# Editing a minibinder against holo-[acyl-carrier-protein] synthase

The starting design was a helical minibinder of 66 residues that lay with its first two helices against holo-[acyl-carrier-protein] synthase from Spirochaetia. All structures and changes in binding were computed, not measured.

Target sequence: MIYGIGVDIVDIERMNDSHMTPFVINRLFHPVEIENIPQQGKEAYLASRFAAKEAFVKALHTGFRKIAPRDICVVNDELGRPHYIFSDNVKDLLPKNLTSIHLSISHEKHIAIAYTVIEASM

Starting design: DDLEDFFGFVEFFYENDDFDEWMIRILEEIVKEMPEEDPNPEEHREEYREIQKLIDEMRKKLEERQ

Modelled complex:
């Protein structure tokens, strides 16, 4: 059963160095995400991670919950498929009957889009 | 300068009308934490006040969209 769906679109140009200073990046992204910032395509990488964080928050239906963006970590597996790793405080906000969380990310030259489905049992 | 960097960041979201309740709460948490890391928070009291004022304007603008 679908508990929630979230979609977000981020303009990749918003992630340029004039806005994404080291101070800002450290507040918005998990240390693992920061460690994995590529030498090429940094803006698309950051945009996709931020879109995924927003998509998750929208899918969770909490609106006013205190979830720091850095507590939602997006990593790729060996096949390049993205998935979430959550800090404990975020795990406590998940539905108790959670069955799965799905994440898909795509991007083009100018935009990144993330789509999240949270499933829970009755 | 962390203060100038953060003010520009907040101003960017405000000017582009690109914020929701979650973003506003993120900005509020950051501005609460900044004085703890500032060696001279009283010297920057007006800058913190200006940032908070801008965040408050974002919240008011979001509420008017309802």

On binder helix 1, Phe6, Phe9 and Phe12 covered a target patch that included Arg14, His19, Met20, Phe23 and Val24. Asp18, in the following loop, formed a salt bridge with target Arg14. Helix 2 placed Trp22, Met23 and Ile26 on the surface around target Phe50, Val57 and Pro69, and paired Glu33 and Glu37 with target Arg27.

Each mutant of the binder was made from, and compared with, the best design up to that point, called the baseline.

## 1. R25Q and E29Q

On helix 2, Arg25 lay against target Phe64 and hydrogen-bonded to its backbone, while Glu29 formed a salt bridge with target Lys66. The double glutamine mutant ranked better and became the baseline. Gln25 kept the hydrogen bond and rested on target Arg65, and Gln29 met target Ala68. Neutral amides may suit this loop's accessible backbone, although contacts also shifted elsewhere and neither edit was tested alone.

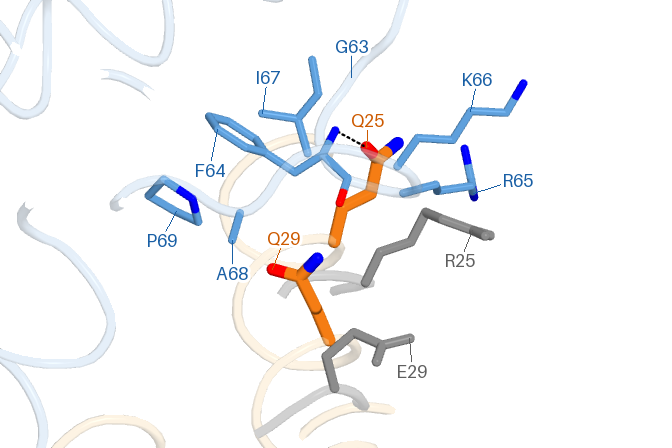
R25Q and E29Q, with old side chains in gray, new ones in orange and target residues Gly63 to Pro69 in blue. Each close-up shows one of several predicted models, with close polar atoms joined by dashes; a bond that most other predictions lack is treated as absent in the text.

## 2. F9M and Q25D

Phe9 touched target His19 and Val24, and Gln25 bonded to the backbone of target Phe64. The mutant was predicted to bind far worse, and it could not be placed reliably on the target. Methionine lacks a flat ring, and aspartate is shorter than glutamine and has no side-chain hydrogen-bond donor, so either edit could have been responsible.

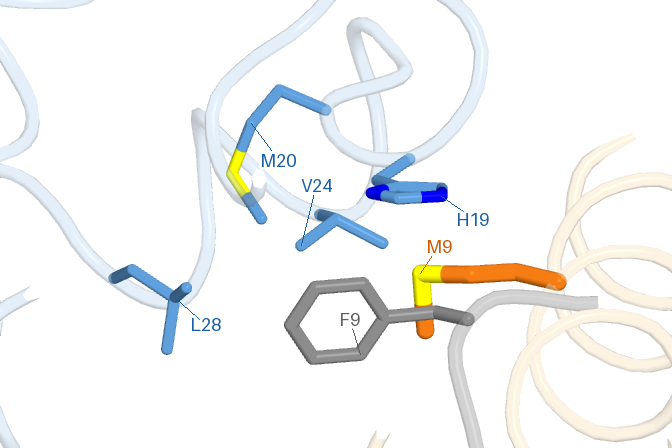
F9M beside target His19, Met20, Val24 and Leu28.

## 3. I26V and E33L

Ile26 sat among target Phe50, Phe64 and Pro69, while Glu33 paired with target Arg27. The calculation strongly disfavored the edits and left the binding position uncertain. Valine may have underfilled the hydrophobic site, and leucine could not form the salt bridge, but their effects were not separated.

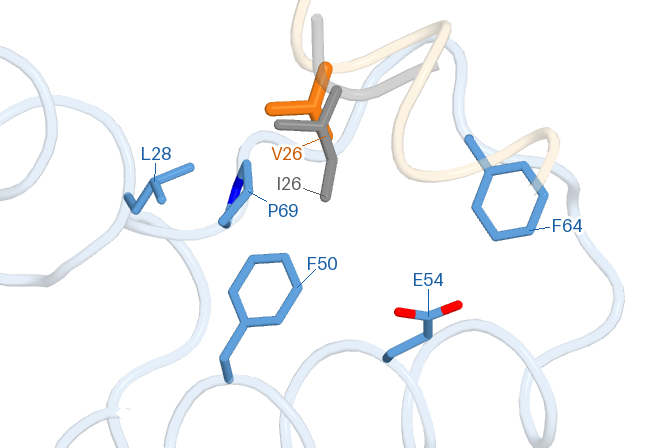
I26V among target Leu28, Phe50, Glu54, Phe64 and Pro69.

## 4. F13H

Phe13, on helix 1, leaned on target Arg14. With histidine there, the design ranked worse. No dependable model of the complex emerged, so contacts could not explain the result. A smaller, more polar ring may have offered the arginine less surface in this background.

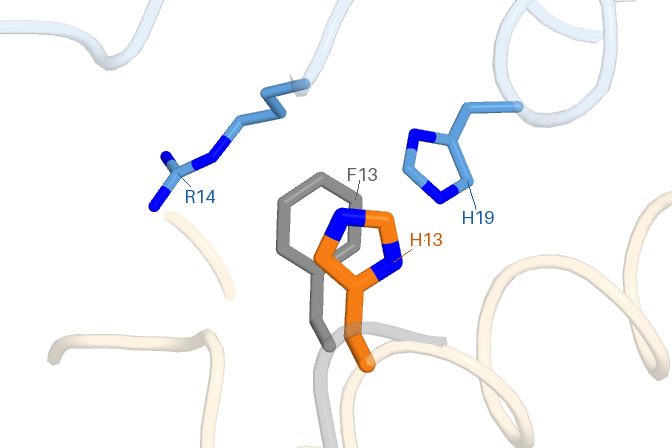
F13H next to target Arg14 and His19.

## 5. F13L and M23H

Phe13 contacted target Arg14, and Met23, on helix 2, contacted target Phe50. The predicted effect of replacing both was strongly negative, with no well-defined arrangement of the two chains. Leucine removed a ring beside the arginine and histidine introduced polarity at a hydrophobic contact, both plausible costs.

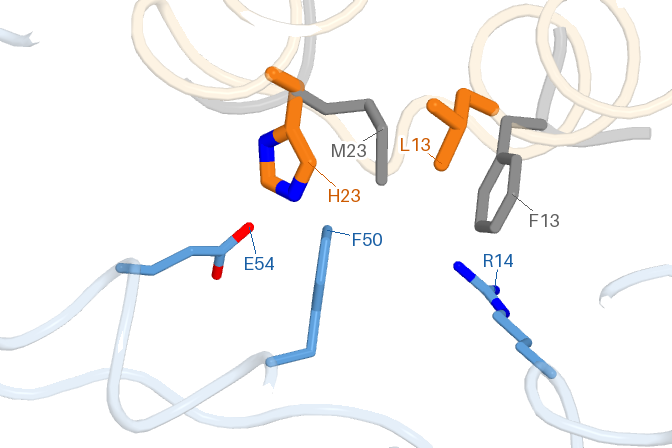
F13L and M23H with target Arg14, Phe50 and Glu54.

## 6. W22Y

In the baseline, Trp22 lay near the start of helix 2 against target Lys58, Gly63 and Phe64. Tyrosine was predicted to strengthen binding greatly, and the edit was carried forward. Tyr22 retained those partners and also reached Glu54 and Val57 on the target helix. Its smaller ring probably fitted between helix and loop more easily than the bulky indole.

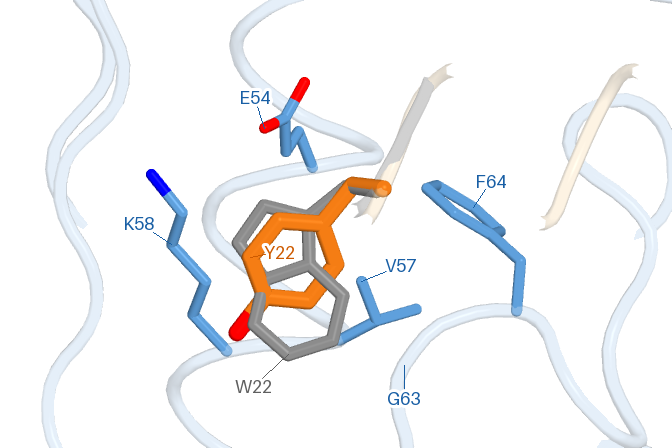
W22Y amid target Glu54, Val57, Lys58, Gly63 and Phe64.

## 7. F9D and D18Q

Phe9 covered target His19, Met20 and Val24, and loop residue Asp18 made a salt bridge with target Arg14. This mutant ranked far worse, and its placement was unresolved. A carboxylate is costly to bury against nonpolar side chains, and glutamine cannot complete an ion pair; either could account for the decline.

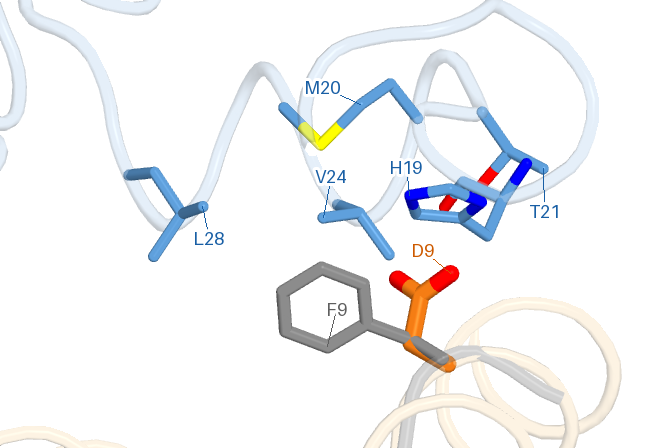
F9D, overlaid on the earlier design's pose, with target His19, Met20, Thr21, Val24 and Leu28.

## 8. F12W and F13H

On helix 1, Phe12 touched target His19, while Phe13 touched target Arg14 and His19. The calculation favored the pair, and both edits entered the baseline. Trp12 spanned target Arg14 and His19, and His13 kept only the arginine contact. The larger indole may have compensated for the smaller histidine, which had been disfavored alone. However, binder position 22 had also changed since mutant 4, so the gain could not be assigned to one edit.

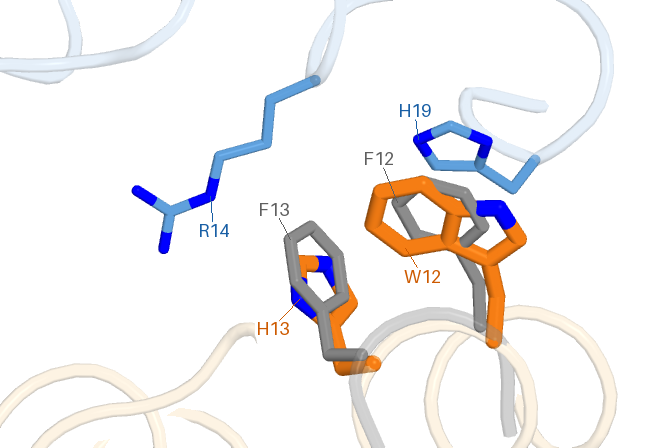
F12W and F13H alongside target Arg14 and His19.

## 9. D2N and G8N

Asp2, at the start of helix 1, rested on target Phe23, whereas Gly8 had no consistent partner. Predicted binding was essentially unchanged, and the baseline was retained. Asn2 still met target Phe23 and Asn8 remained unengaged, consistent with the neutral result. Elsewhere, binder Asp5 gained a hydrogen bond to target Thr21, and binder His13 lost contact with target Arg14.

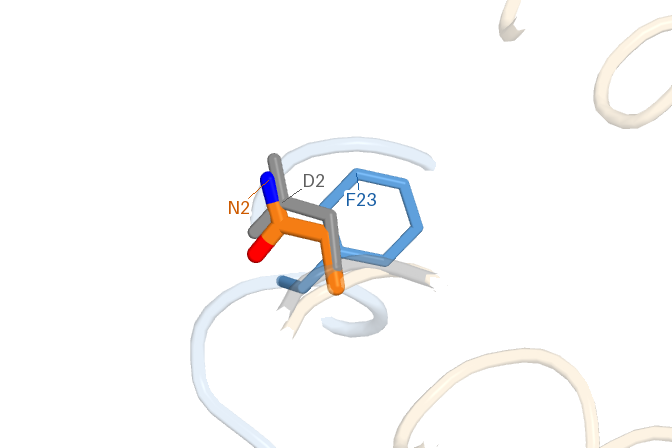
D2N beside target Phe23.

## 10. I26A and Q29F

Ile26 contacted target Phe50, Phe64 and Pro69. Gln29 hydrogen-bonded to the backbone of target Phe64 and Ile67 and touched Ala68. Together the edits were predicted to weaken binding greatly. Ala26 no longer reached target Phe50, and Phe29 spread along target Arg65 to Ala68 without the hydrogen bonds. The added ring surface apparently could not make up for these losses.

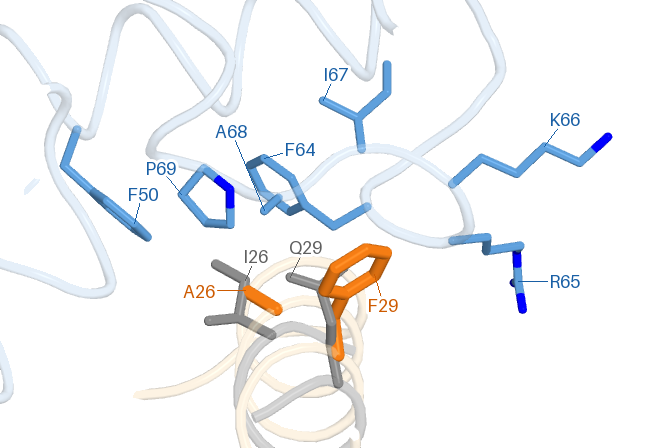
I26A and Q29F with target Phe50 and Phe64 to Pro69.

## 11. V31L and R59K

Val31, on helix 2, made no lasting target contact, and Arg59, on helix 3, lay near the like-charged target Arg65. The mutant ranked about level with the baseline and was not adopted. Neither new side chain engaged the target steadily. Any relief of repulsion may have been offset by the loss of a salt bridge between binder Glu21 and target Arg65.

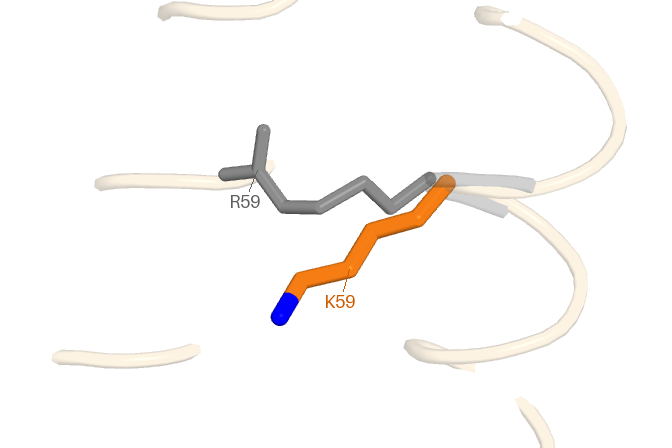
R59K, with no target residue near enough to be drawn.

## 12. Y22W

This edit restored tryptophan where Tyr22 contacted target Glu54, Val57, Lys58, Gly63 and Phe64. The reversion ranked far worse. Trp22 missed target Glu54 and Val57, and binder His13 lost target Arg14. The result mirrored mutant 6 and supported the inference that position 22 benefited from reaching the target helix more fully.

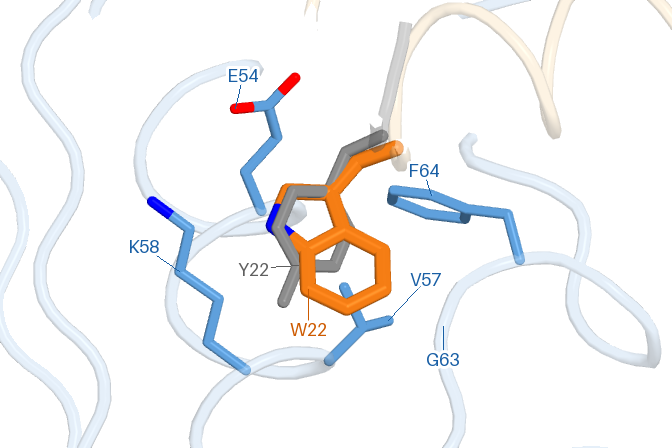
Y22W amid target Glu54, Val57, Lys58, Gly63 and Phe64.

## 13. D2N and M23F

Asp2 lay against target Phe23, and Met23 against target Phe50. The combination was heavily disfavored by the calculation. Asn2 had no stable contact, the binder's new Phe23 left target Phe50 and only grazed target Arg14, and binder His13 lost that arginine. A rigid ring may not have fitted where flexible methionine had, and mutant 9 made D2N the less likely cause.

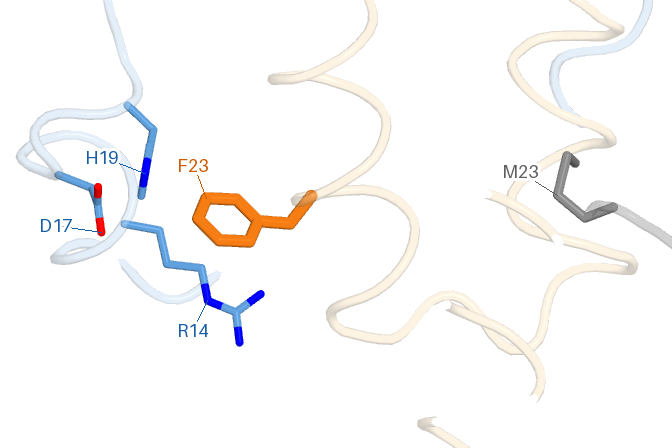
M23F, with the old binder overlaid on the new pose, near target Arg14, Asp17 and His19.

## 14. F9P

Phe9 projected from helix 1 onto target His19, Met20 and Val24. With proline in its place, the design was predicted to bind far worse and had no trustworthy binding position. Proline removes both the aromatic ring and a backbone hydrogen-bond donor, so it probably disturbed the helix as well as the contact.

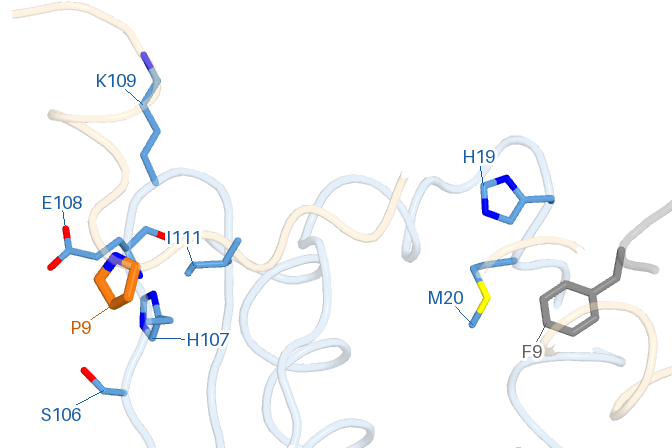
F9P, overlaid on the earlier design's pose, with target His19, Met20, Ser106 to Lys109 and Ile111.

## 15. F9V and Y22Q

Phe9 met target His19, Met20 and Val24, while Tyr22 bridged the target helix at Val57 and the loop at Phe64. The edits had a large negative predicted effect, and the complex could not be modelled with confidence. Short, branched valine and polar glutamine presumably could not reproduce the packing of the rings, though the share of each was unknown.

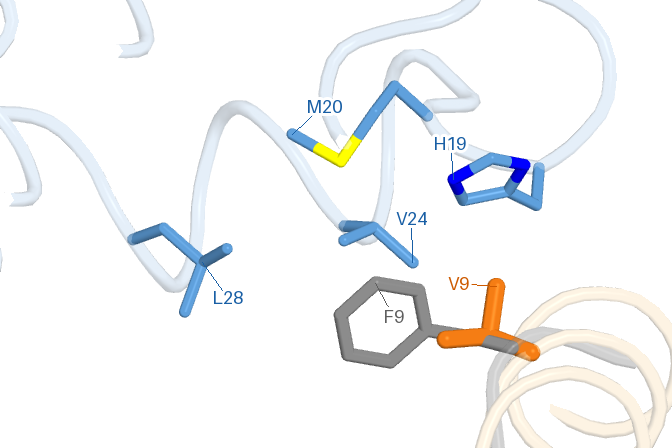
F9V, overlaid on the earlier design's pose, with target His19, Met20, Val24 and Leu28.

## 16. D2N

Asp2, which touched target Phe23, was here edited alone. The ranking scarcely moved, and the baseline kept aspartate. Asn2 preserved the contact, suggesting that the charge mattered little, and binder His13 lost target Arg14 without evident cost. This result pointed to M23F as the damaging edit in mutant 13.

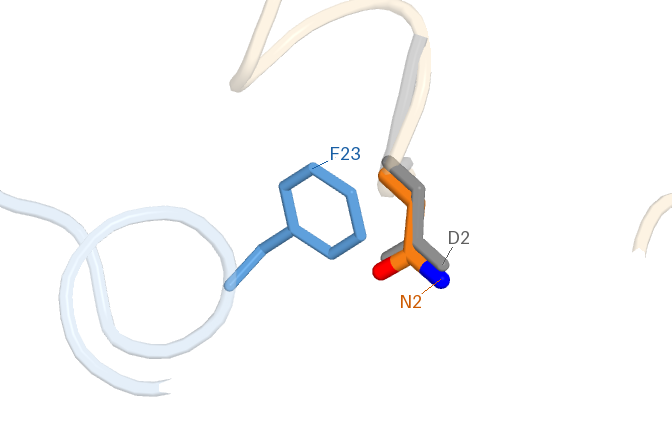
D2N next to target Phe23.

## 17. H13D and Q29Y

His13 leaned on target Arg14, and Gln29 bonded to the backbone of target Phe64 and Ile67 beside Ala68. The mutant ranked far below the baseline. Asp13 gained a salt bridge with target Arg14, but binder Asp18 no longer packed against that arginine. Tyr29 kept only target Ala68. As in mutant 10, losing the backbone hydrogen bonds was a plausible cause, though again not an isolated one.

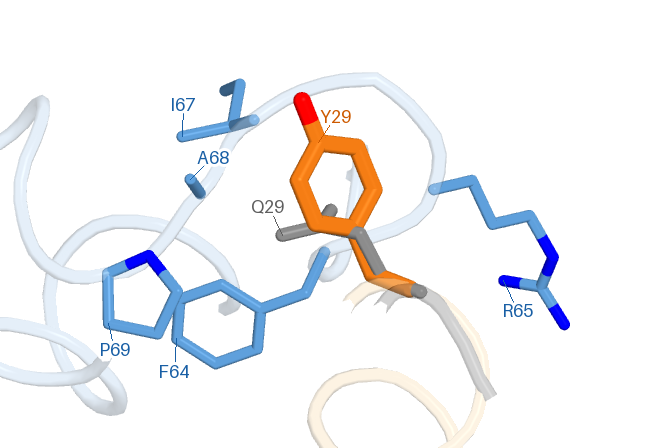
Q29Y with target Phe64, Arg65, Ile67, Ala68 and Pro69.

## 18. D2P and M23F

Before these edits, Asp2 contacted target Phe23 and Met23 contacted target Phe50. Binding was predicted to be much weaker. Both new residues kept those partners, and only the contact of binder His13 with target Arg14 disappeared. That loss had been harmless in mutant 16, so the contacts did not explain the outcome. The shared edit with mutant 13 cast suspicion on M23F without clearing proline.

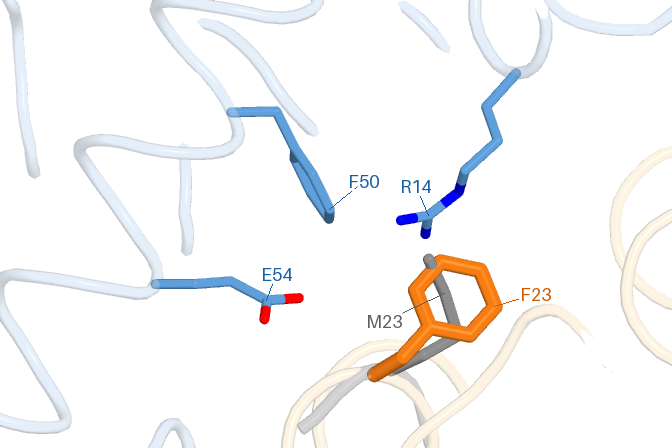
M23F near target Arg14, Phe50 and Glu54.

## The final design and what the target wants

The best design overall was mutant 8, which carried F12W, F13H, W22Y, R25Q and E29Q. It ranked far better than the starting design, and its interface was predicted with confidence.

Final design: DDLEDFFGFVEWHYENDDFDEYMIQILEQIVKEMPEEDPNPEEHREEYREIQKLIDEMRKKLEERQ

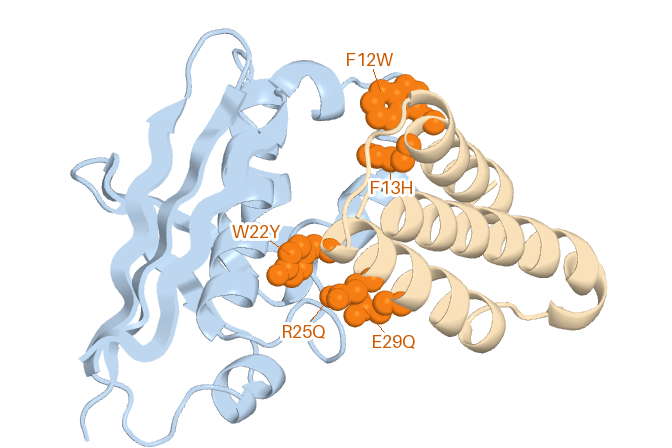
The final complex, with the target in pale blue, the binder in pale orange and side chains that differ from the start as orange spheres.

On binder helix 2, the predictions most clearly favored tyrosine over tryptophan at position 22, between the target helix at Glu54 to Lys58 and the loop at Gly63 and Phe64. Favored designs also kept flexible Met23 and hydrophobic Ile26 against target Phe50, and had glutamines at 25 and 29 to hydrogen-bond with the target loop's backbone.

On helix 1, they kept aromatic Phe9 over target His19, Met20 and Val24, and combined Trp12 with His13 near target Arg14. Binder carboxylates met the target's arginines, Asp18 at Arg14 and Glu33 and Glu37 at Arg27. Binder Phe6, Ile30 and Met34 surrounded target Phe23 but were never varied. Mild edits at binder positions 2, 8, 31 and 59 made little predicted difference.

The calculations argued against removing the ring at binder position 9, placing a ring at 23 or 29, shortening 26, introducing aspartate at 13 or 25, or neutralizing 18 or 33. Most of these warnings came from paired edits and were therefore less certain than the preference for Tyr22.